# Fitting a nanobody to a FeoA-like domain

Our target is a ferrous iron transporter FeoA-like domain-containing protein from unclassified Deltaproteobacteria: MTLDQVQVGSDFTISAIRARGEIRKRLVDMGFVHGANGKVLRKALLGDPIELRLGTYLISVRAAEAQNIEVGT

We start from this 124-residue nanobody: QVQLVESGGGLVQPGGSLRLSCAASGFTISSYAMGWFRQDPGKEREFVAALSEGGGNTAYADSVKGRFTISRDNAKNTLYLQMNNPKPEDTAVYYCARVEILGYYIIIRLDAYWGQGTQVTVSS

This is the structural model for those sequences.
Amino acid sequence: MTLDQVQVGSDFTISAIRARGEIRKRLVDMGFVHGANGKVLRKALLGDPIELRLGTYLISVRAAEAQNIEVGT
Amino acid sequence: QVQLVESGGGLVQPGGSLRLSCAASGFTISSYAMGWFRQDPGKEREFVAALSEGGGNTAYADSVKGRFTISRDNAKNTLYLQMNNPKPEDTAVYYCARVEILGYYIIIRLDAYWGQGTQVTVSS
């Protein structure tokens, strides 16, 4: 499944990153790597960013971009 | 040393307005993307608004879009959040922080420099 499909309050584990280039490199540097654990903190109503915690980072990301991150729950 | 000081909070009536300030020292505010966050007791901090280092791009949480405006004054090294038409749901401690904008990601370290925050209370 992809990160945009994780329910609020649920933990997730990263399985793959579809992003490329500099965005991928920065995500990997922050710990978005296979086996990393995070938590979805908040989703706003339609069109709002997803807020999540991964390691020491708080991240706000659009749902469309969250589809580039494959996860397990 | 890097320091951020939030001020301008207080009690405001629904439909009124309030402007928050974030005075920066130890760095030049226009060299960084900046953001506003808010937090209720016992909950995680919530993104409110961000402004790119060049000032050309802004982002807002949907819950505040059209009501809040982020801005800065480079001469005063100060970030602002103009809160128009506040609602009781906007009641929180507000914090500013340096952020990283990476495409459509807005990123902050949880152990980054945070100020003391400024309390905003919107009467019910």
């Amino acid at each position: 499944m992809t990160l945009d499909q994780v329910q609020v309050g649920s933990d997730f584990t990263i399985s793959a990153i579809r992003a490329r280039g500099e965005i991928r490199k920065r995500l990997v540097d922050m710990g978005f790597v296979h086996g990393a654990n995070g938590k979805v903190l908040r989703k706003a109503l339609l069109g709002d960013p997803i807020e999540l915690r991964l390691g020491t980072y708080l991240i706000s990301v659009r749902a469309a971009e969250a589809q580039n991150i494959e996860v397990g729950t | 040393q890097v320091q951020l000081v939030e001020s301008g909070g207080g009690l405001v009536q629904p439909g009124g307005s309030l402007r928050l300030s974030c005075a920066a020292s130890g760095f030049t505010i226009s060299s960084y993307a900046m953001g506003w966050f808010r937090q209720d007791p016992g909950k995680e901090r919530e993104f409110v608004a961000a402004l790119s280092e060049g000032g050309g791009n802004t982002a807002y949480a949907d819950s505040v879009k059209g009501r809040f405006t982020i801005s800065r004054d480079n001469a005063k090294n100060t970030l602002y959040l103009q809160m128009n038409n506040p609602k009781p749901e906007d009641t929180a401690v507000y914090y500013c922080a340096r952020v990283e904008i990476l495409g459509y990601y807005i990123i902050i370290r949880l152990d980054a420099y945070w100020g003391q925050g400024t309390q905003v209370t919107v009467s019910s």

Let's look at the site. The target offers a helix bearing Ile23, Arg26, Leu27 and Met30, and a strand running from Tyr57 to Val61, flanked by Thr56 and Arg62, with Glu65 just beyond.

Numbering is sequential along each chain, not an antibody scheme. Positions 100 to 111 belong to the binder's CDR3 loop, and lower numbers are the target's unless I say otherwise.

Every structure and outcome here is computed rather than measured, so treat each as a plausible guess. Each step mutates the best design so far, which I call the template. Our first template has no reliably predicted pose.

## Step 1: E100K

We begin with E100K, and predicted binding is essentially unchanged. The charge is reversed, but neither version settles convincingly on the target, so we have no contacts to compare. We keep Glu100.

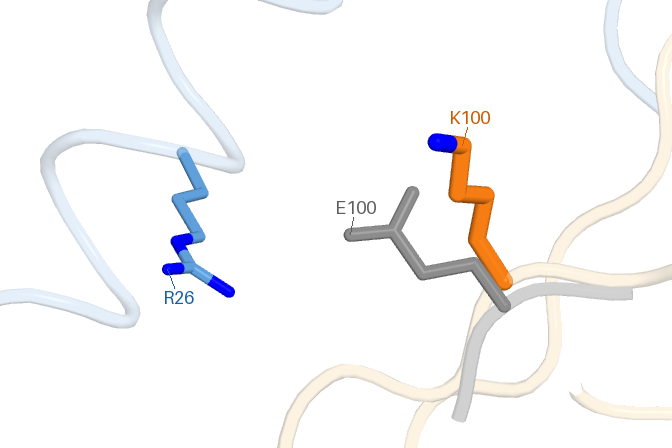
E100K near the target's Arg26, with the old side chain gray, the new one orange and the target residue blue. These views use one predicted model apiece and draw its polar contacts as dashes; the description keeps to bonds found in a majority of the models.

## Step 2: L110K

L110K is inferior by the score. A hydrophobic side chain becomes a charged one, but with both poses uncertain, contacts cannot tell us why that hurts. Leu110 stays.

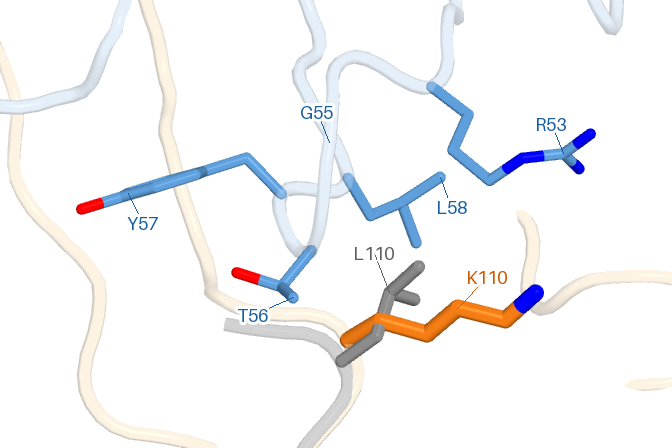
L110K beside the target's Arg53, Thr56, Tyr57 and Leu58.

## Step 3: Y104S

Y104S is predicted to strengthen binding, and it gives us a new template. We now have a credible pose, in which Ser104 rests against Arg62 and hydrogen-bonds both to that residue's backbone and to Glu65. A short side chain probably places its hydroxyl where a bulky tyrosine cannot.

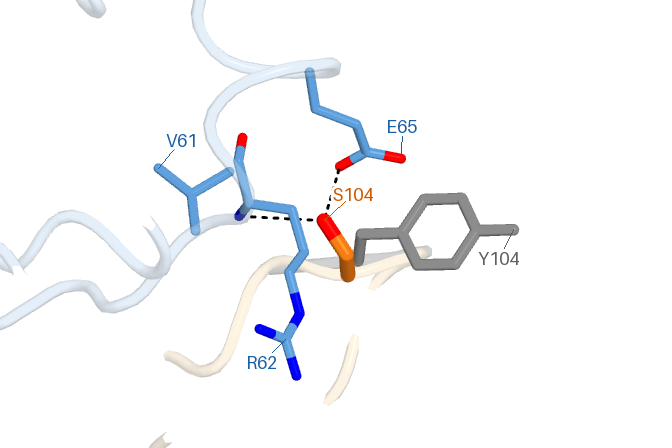
Y104S with the target's Val61, Arg62 and Glu65.

## Step 4: R109K

With R109K, predicted binding stays about the same. Arginine and lysine both lie against Tyr57, so one long, positive side chain seems to serve as well as the other. The template keeps Arg109.

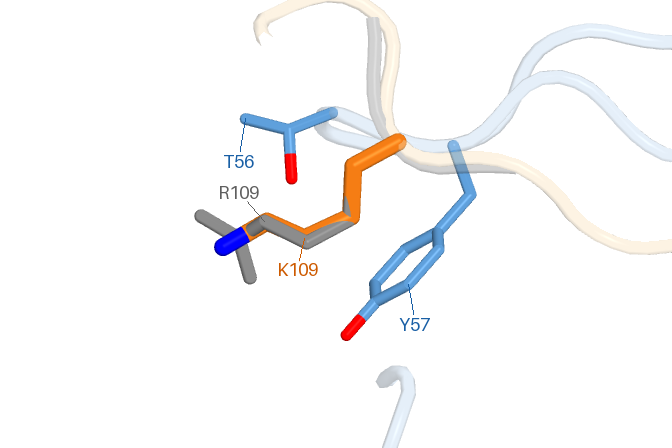
R109K next to the target's Thr56 and Tyr57.

## Step 5: L102W/Y105L

L102W/Y105L is predicted to weaken binding. In the template, Leu102 touches Ile23 and Arg26, while Tyr105 nestles among Leu27, Val61, Glu65 and Ile69. The variant has no dependable pose. Tryptophan may crowd the helix, or leucine may underfill the tyrosine's space, but we cannot separate the two.

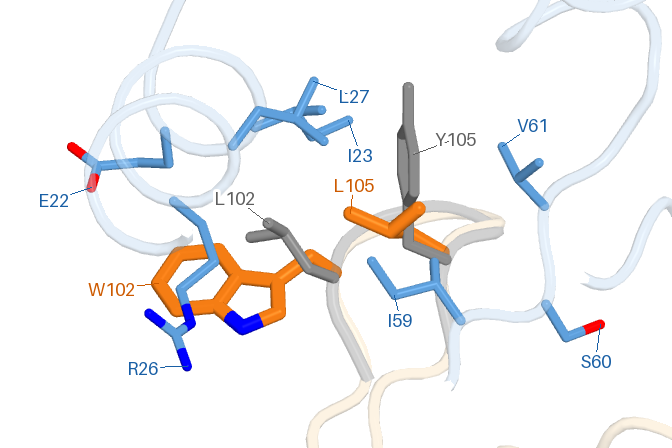
L102W/Y105L among the target's Ile23, Arg26, Leu27 and Val61.

## Step 6: Y105I

Now take Y105I alone: predicted binding is sharply reduced. The pose that set Tyr105 against Leu27, Val61, Glu65 and Ile69 becomes uncertain. Isoleucine is hydrophobic but short and branched, which suggests that this pocket also needs tyrosine's reach, flat ring or hydroxyl.

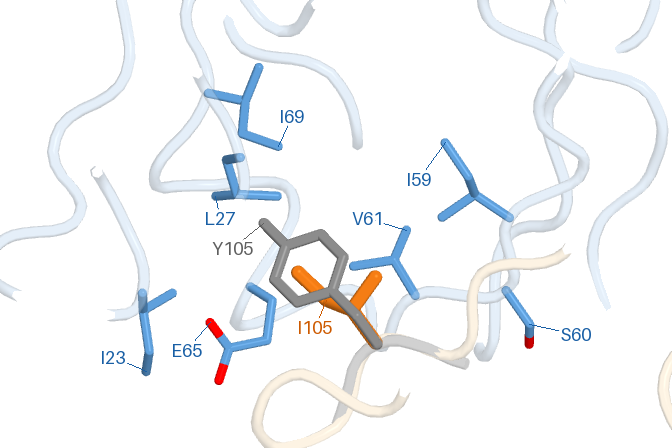
Y105I facing the target's Leu27, Val61, Glu65 and Ile69.

## Step 7: Y105H/R109N

Y105H/R109N is far inferior by the score. It alters both the pocket tyrosine and the arginine lying on Tyr57, and the binder can no longer be placed reliably. Histidine's smaller, more polar ring may suit the pocket poorly, although this pair alone cannot assign the blame.

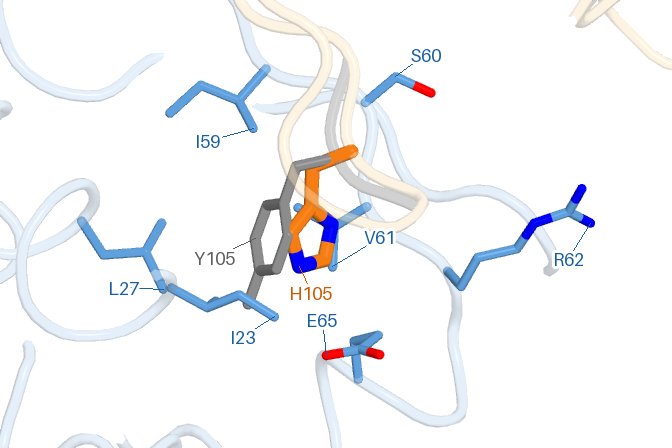
Y105H with the target's Ile23, Leu27, Val61 and Glu65.

## Step 8: L102A/G103P

L102A/G103P is predicted to destabilize the complex greatly, and no clear pose remains. Alanine has little of the surface that Leu102 presents to Ile23 and Arg26. Gly103 has no lasting target contact, but proline could restrict a backbone shape that the loop needs. Either might be responsible.

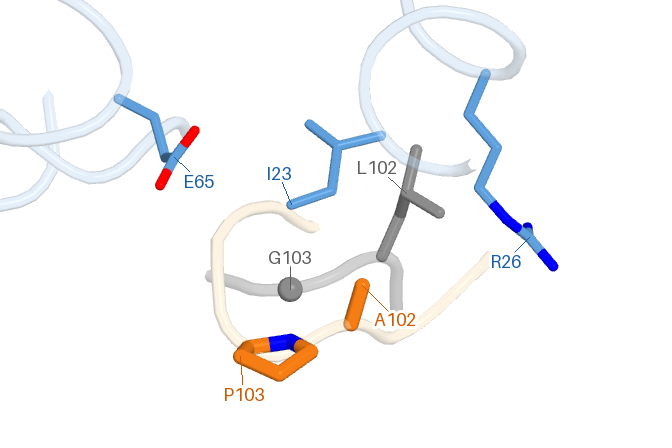
L102A/G103P near the target's Ile23, Arg26 and Glu65.

## Step 9: G103N/S104R

For G103N/S104R, predicted binding is much reduced, and the pose is again unresolved. Arginine might look like a partner for Glu65, yet it replaces the small serine that bonds to both Glu65 and the Arg62 backbone. Excess bulk would fit what we saw with Tyr104, though Asn103 may contribute.

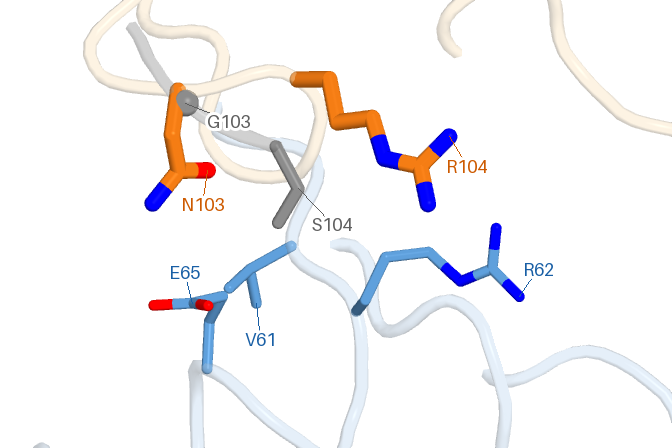
G103N/S104R beside the target's Val61, Arg62 and Glu65.

## Step 10: I107Y

I107Y is predicted to destabilize the complex. Ile107 fits against Met30, Tyr57 and Ile59, between helix and strand, whereas the tyrosine variant has no trustworthy placement. This hydrophobic patch probably prefers a compact aliphatic group to a long ring with a polar tip.

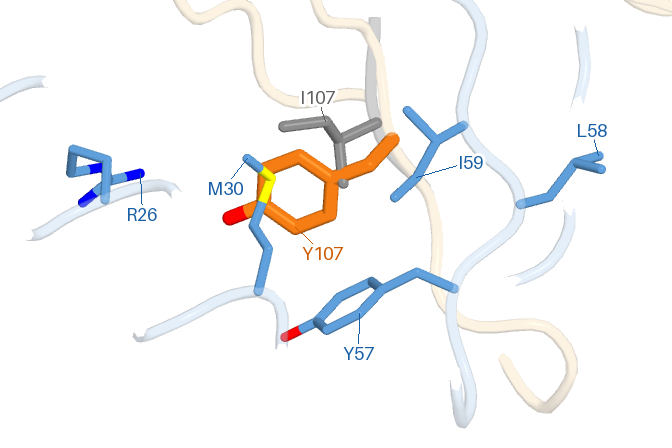
I107Y among the target's Met30, Tyr57 and Ile59.

## Step 11: G103E/I108F

G103E/I108F is inferior to the template by the score. Phe108 keeps isoleucine's backbone hydrogen bond and packing with Leu58. Glu103 reaches Ile23, but also brings its negative charge close to Glu65. That repulsion is a plausible cost, as is the bulk of phenylalanine.

Elsewhere, the binder's Asp62 trades a salt bridge with the target's Arg62 for contact with Ala44. The binder's Lys65 leaves the like charge of Arg62, and Asp111 meets Thr56.

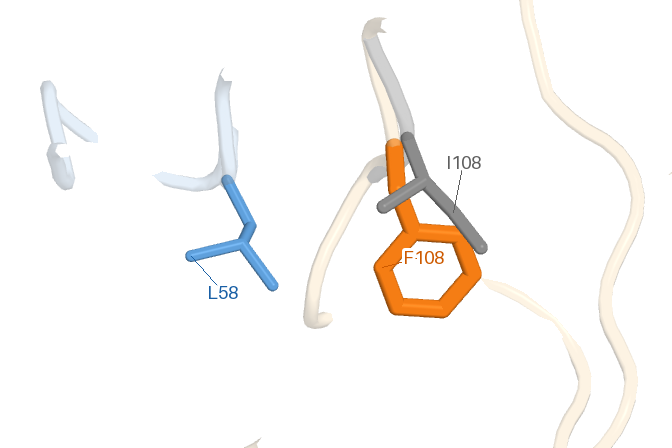
I108F against the target's Leu58.

## Step 12: Y105K

Y105K is predicted to weaken binding severely. The ring's contacts with Leu27, Val61, Glu65 and Ile69 give way to an uncertain pose. Burying a charge among mostly hydrophobic residues likely costs more than nearby Glu65 could repay.

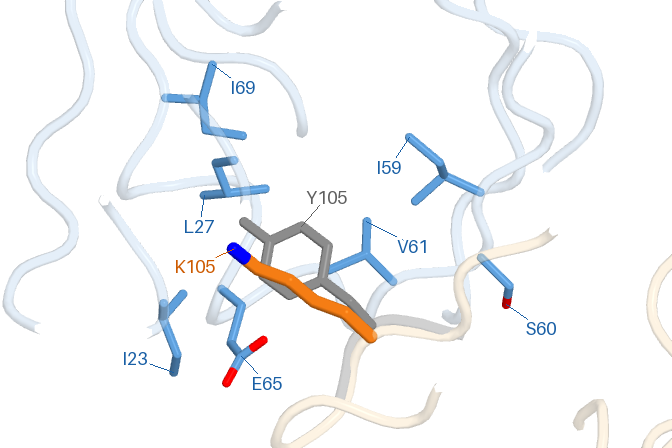
Y105K, laid onto the template's pose, with the target's Leu27, Val61, Glu65 and Ile69.

## Step 13: G103K/R109N

G103K/R109N is far superior by the score, and both mutations enter the template. Where glycine had no steady partner, Lys103 lies against Ile23 and Glu65. Its positive charge plausibly suits that acidic neighbor better than glutamate's negative one. Asn109 preserves the contact with Tyr57 and adds a hydrogen bond to Thr56.

Around them, Tyr105 gains Ile59, Asp111 gains Thr56, and Leu110 loses Tyr57. The binder's Asp62 again exchanges its salt bridge for contact with Ala44. We cannot credit either mutation alone, but Asn109's presence here points toward His105 as the trouble in step 7.

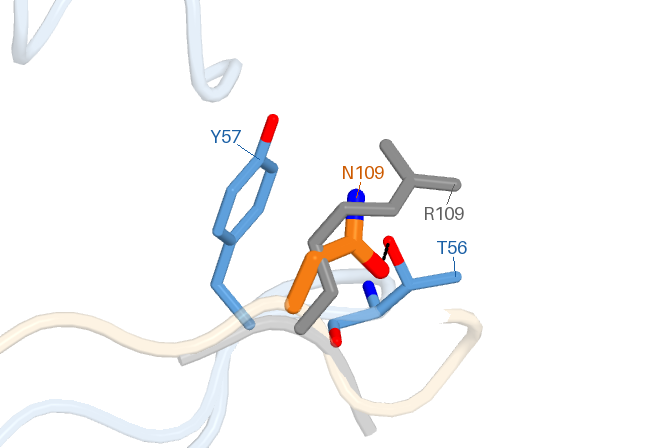
R109N with the target's Thr56 and Tyr57.

## Step 14: E100Q/Y105V

With E100Q/Y105V, predicted binding is greatly reduced, and we lose any reliable pose. Neutral glutamine cannot reproduce Glu100's salt bridge with Arg26. Valine is probably too short to span Ile23, Leu27, Ile59, Val61 and Glu65 as Tyr105 does. Both losses may matter.

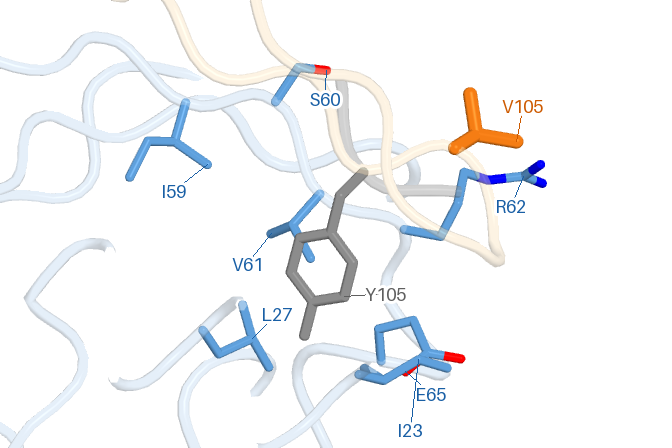
Y105V facing the target's Ile23, Leu27, Ile59, Val61 and Glu65.

## Step 15: I108V

I108V is predicted to stabilize the complex, so valine joins the template. Both residues touch Leu58 and share a backbone hydrogen bond with it, so the contacts do not explain the gain. Valine keeps the beta-branching that favors strands, and may simply fit more easily.

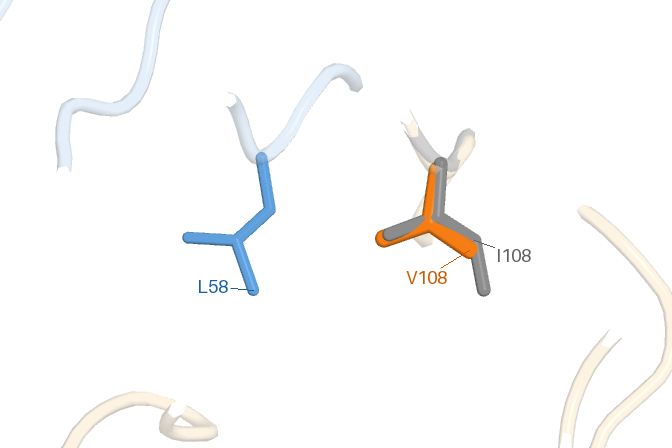
I108V alongside the target's Leu58.

## Step 16: D111G

D111G leaves predicted binding about where it was. Asp111 leans on Thr56, while glycine hardly grazes it, suggesting that this contact contributes little. We retain aspartate.

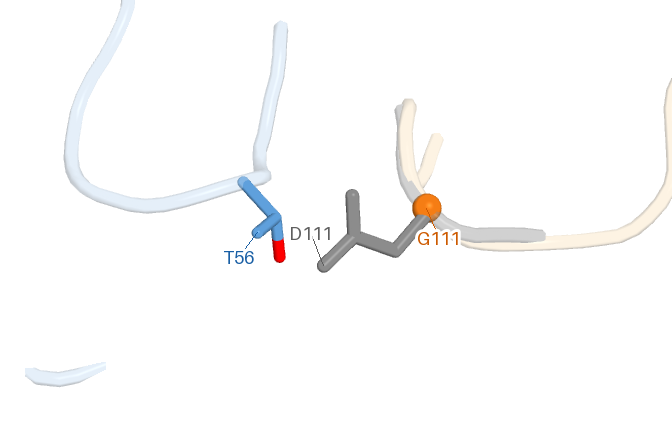
D111G near the target's Thr56.

## Step 17: D111E

D111E is roughly level with the template by the score. The longer acid still meets Thr56, and the binder's Glu44 loses its packing against Arg53 without evident net cost. The template stands.

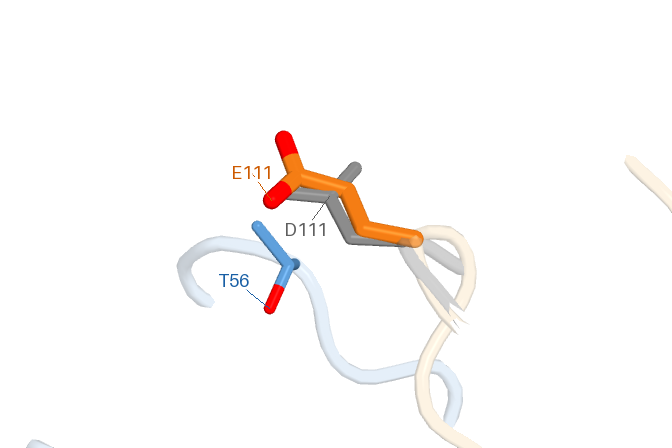
D111E beside the target's Thr56.

## The resulting design

The best design comes from step 15 and carries G103K/Y104S/I108V/R109N: QVQLVESGGGLVQPGGSLRLSCAASGFTISSYAMGWFRQDPGKEREFVAALSEGGGNTAYADSVKGRFTISRDNAKNTLYLQMNNPKPEDTAVYYCARVEILKSYIIVNLDAYWGQGTQVTVSS

Its predicted binding is greatly improved over the start, and its interface is modelled with confidence.

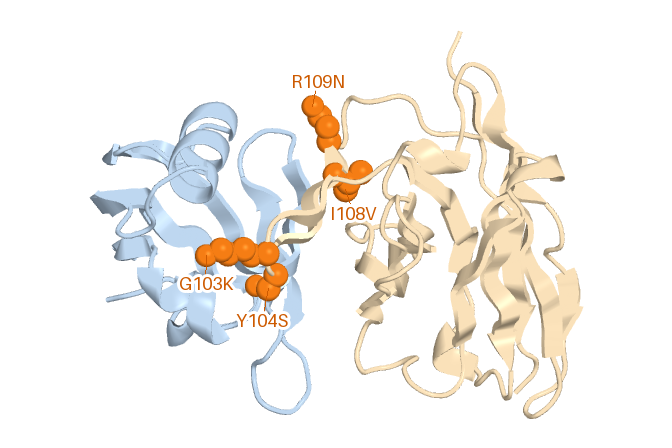
The whole final complex, with the target pale blue, the binder pale orange and the side chains that differ from the start as orange spheres.

## What this target wants

So what do the predictions favor? First, they favor a CDR3 that pairs with the target's strand: Ile106, Val108 and Leu110 make backbone hydrogen bonds to Ser60, Leu58 and Thr56, respectively. The framework, which we never varied, adds support, with the binder's Phe37 on Leu58, its Phe47 on Ser60 and its Glu44 in a salt bridge with Arg53.

Second, they favor hydrophobic cover for the helix from Leu102, Tyr105 and Ile107, with polar partners around it. Glu100 pairs with Arg26, and small Ser104 bonds to Arg62 and Glu65. Lys103 and Asn109 are favored as a pair, and compact valine is preferred at 108, while position 111 looks tolerant.

Finally, the predictions argue against bulk at 104, tyrosine at 107, lysine at 110 and, less certainly, an acid at 103. Above all, they favor keeping Tyr105, since every variant that replaces it, alone or in company, is predicted to bind more weakly.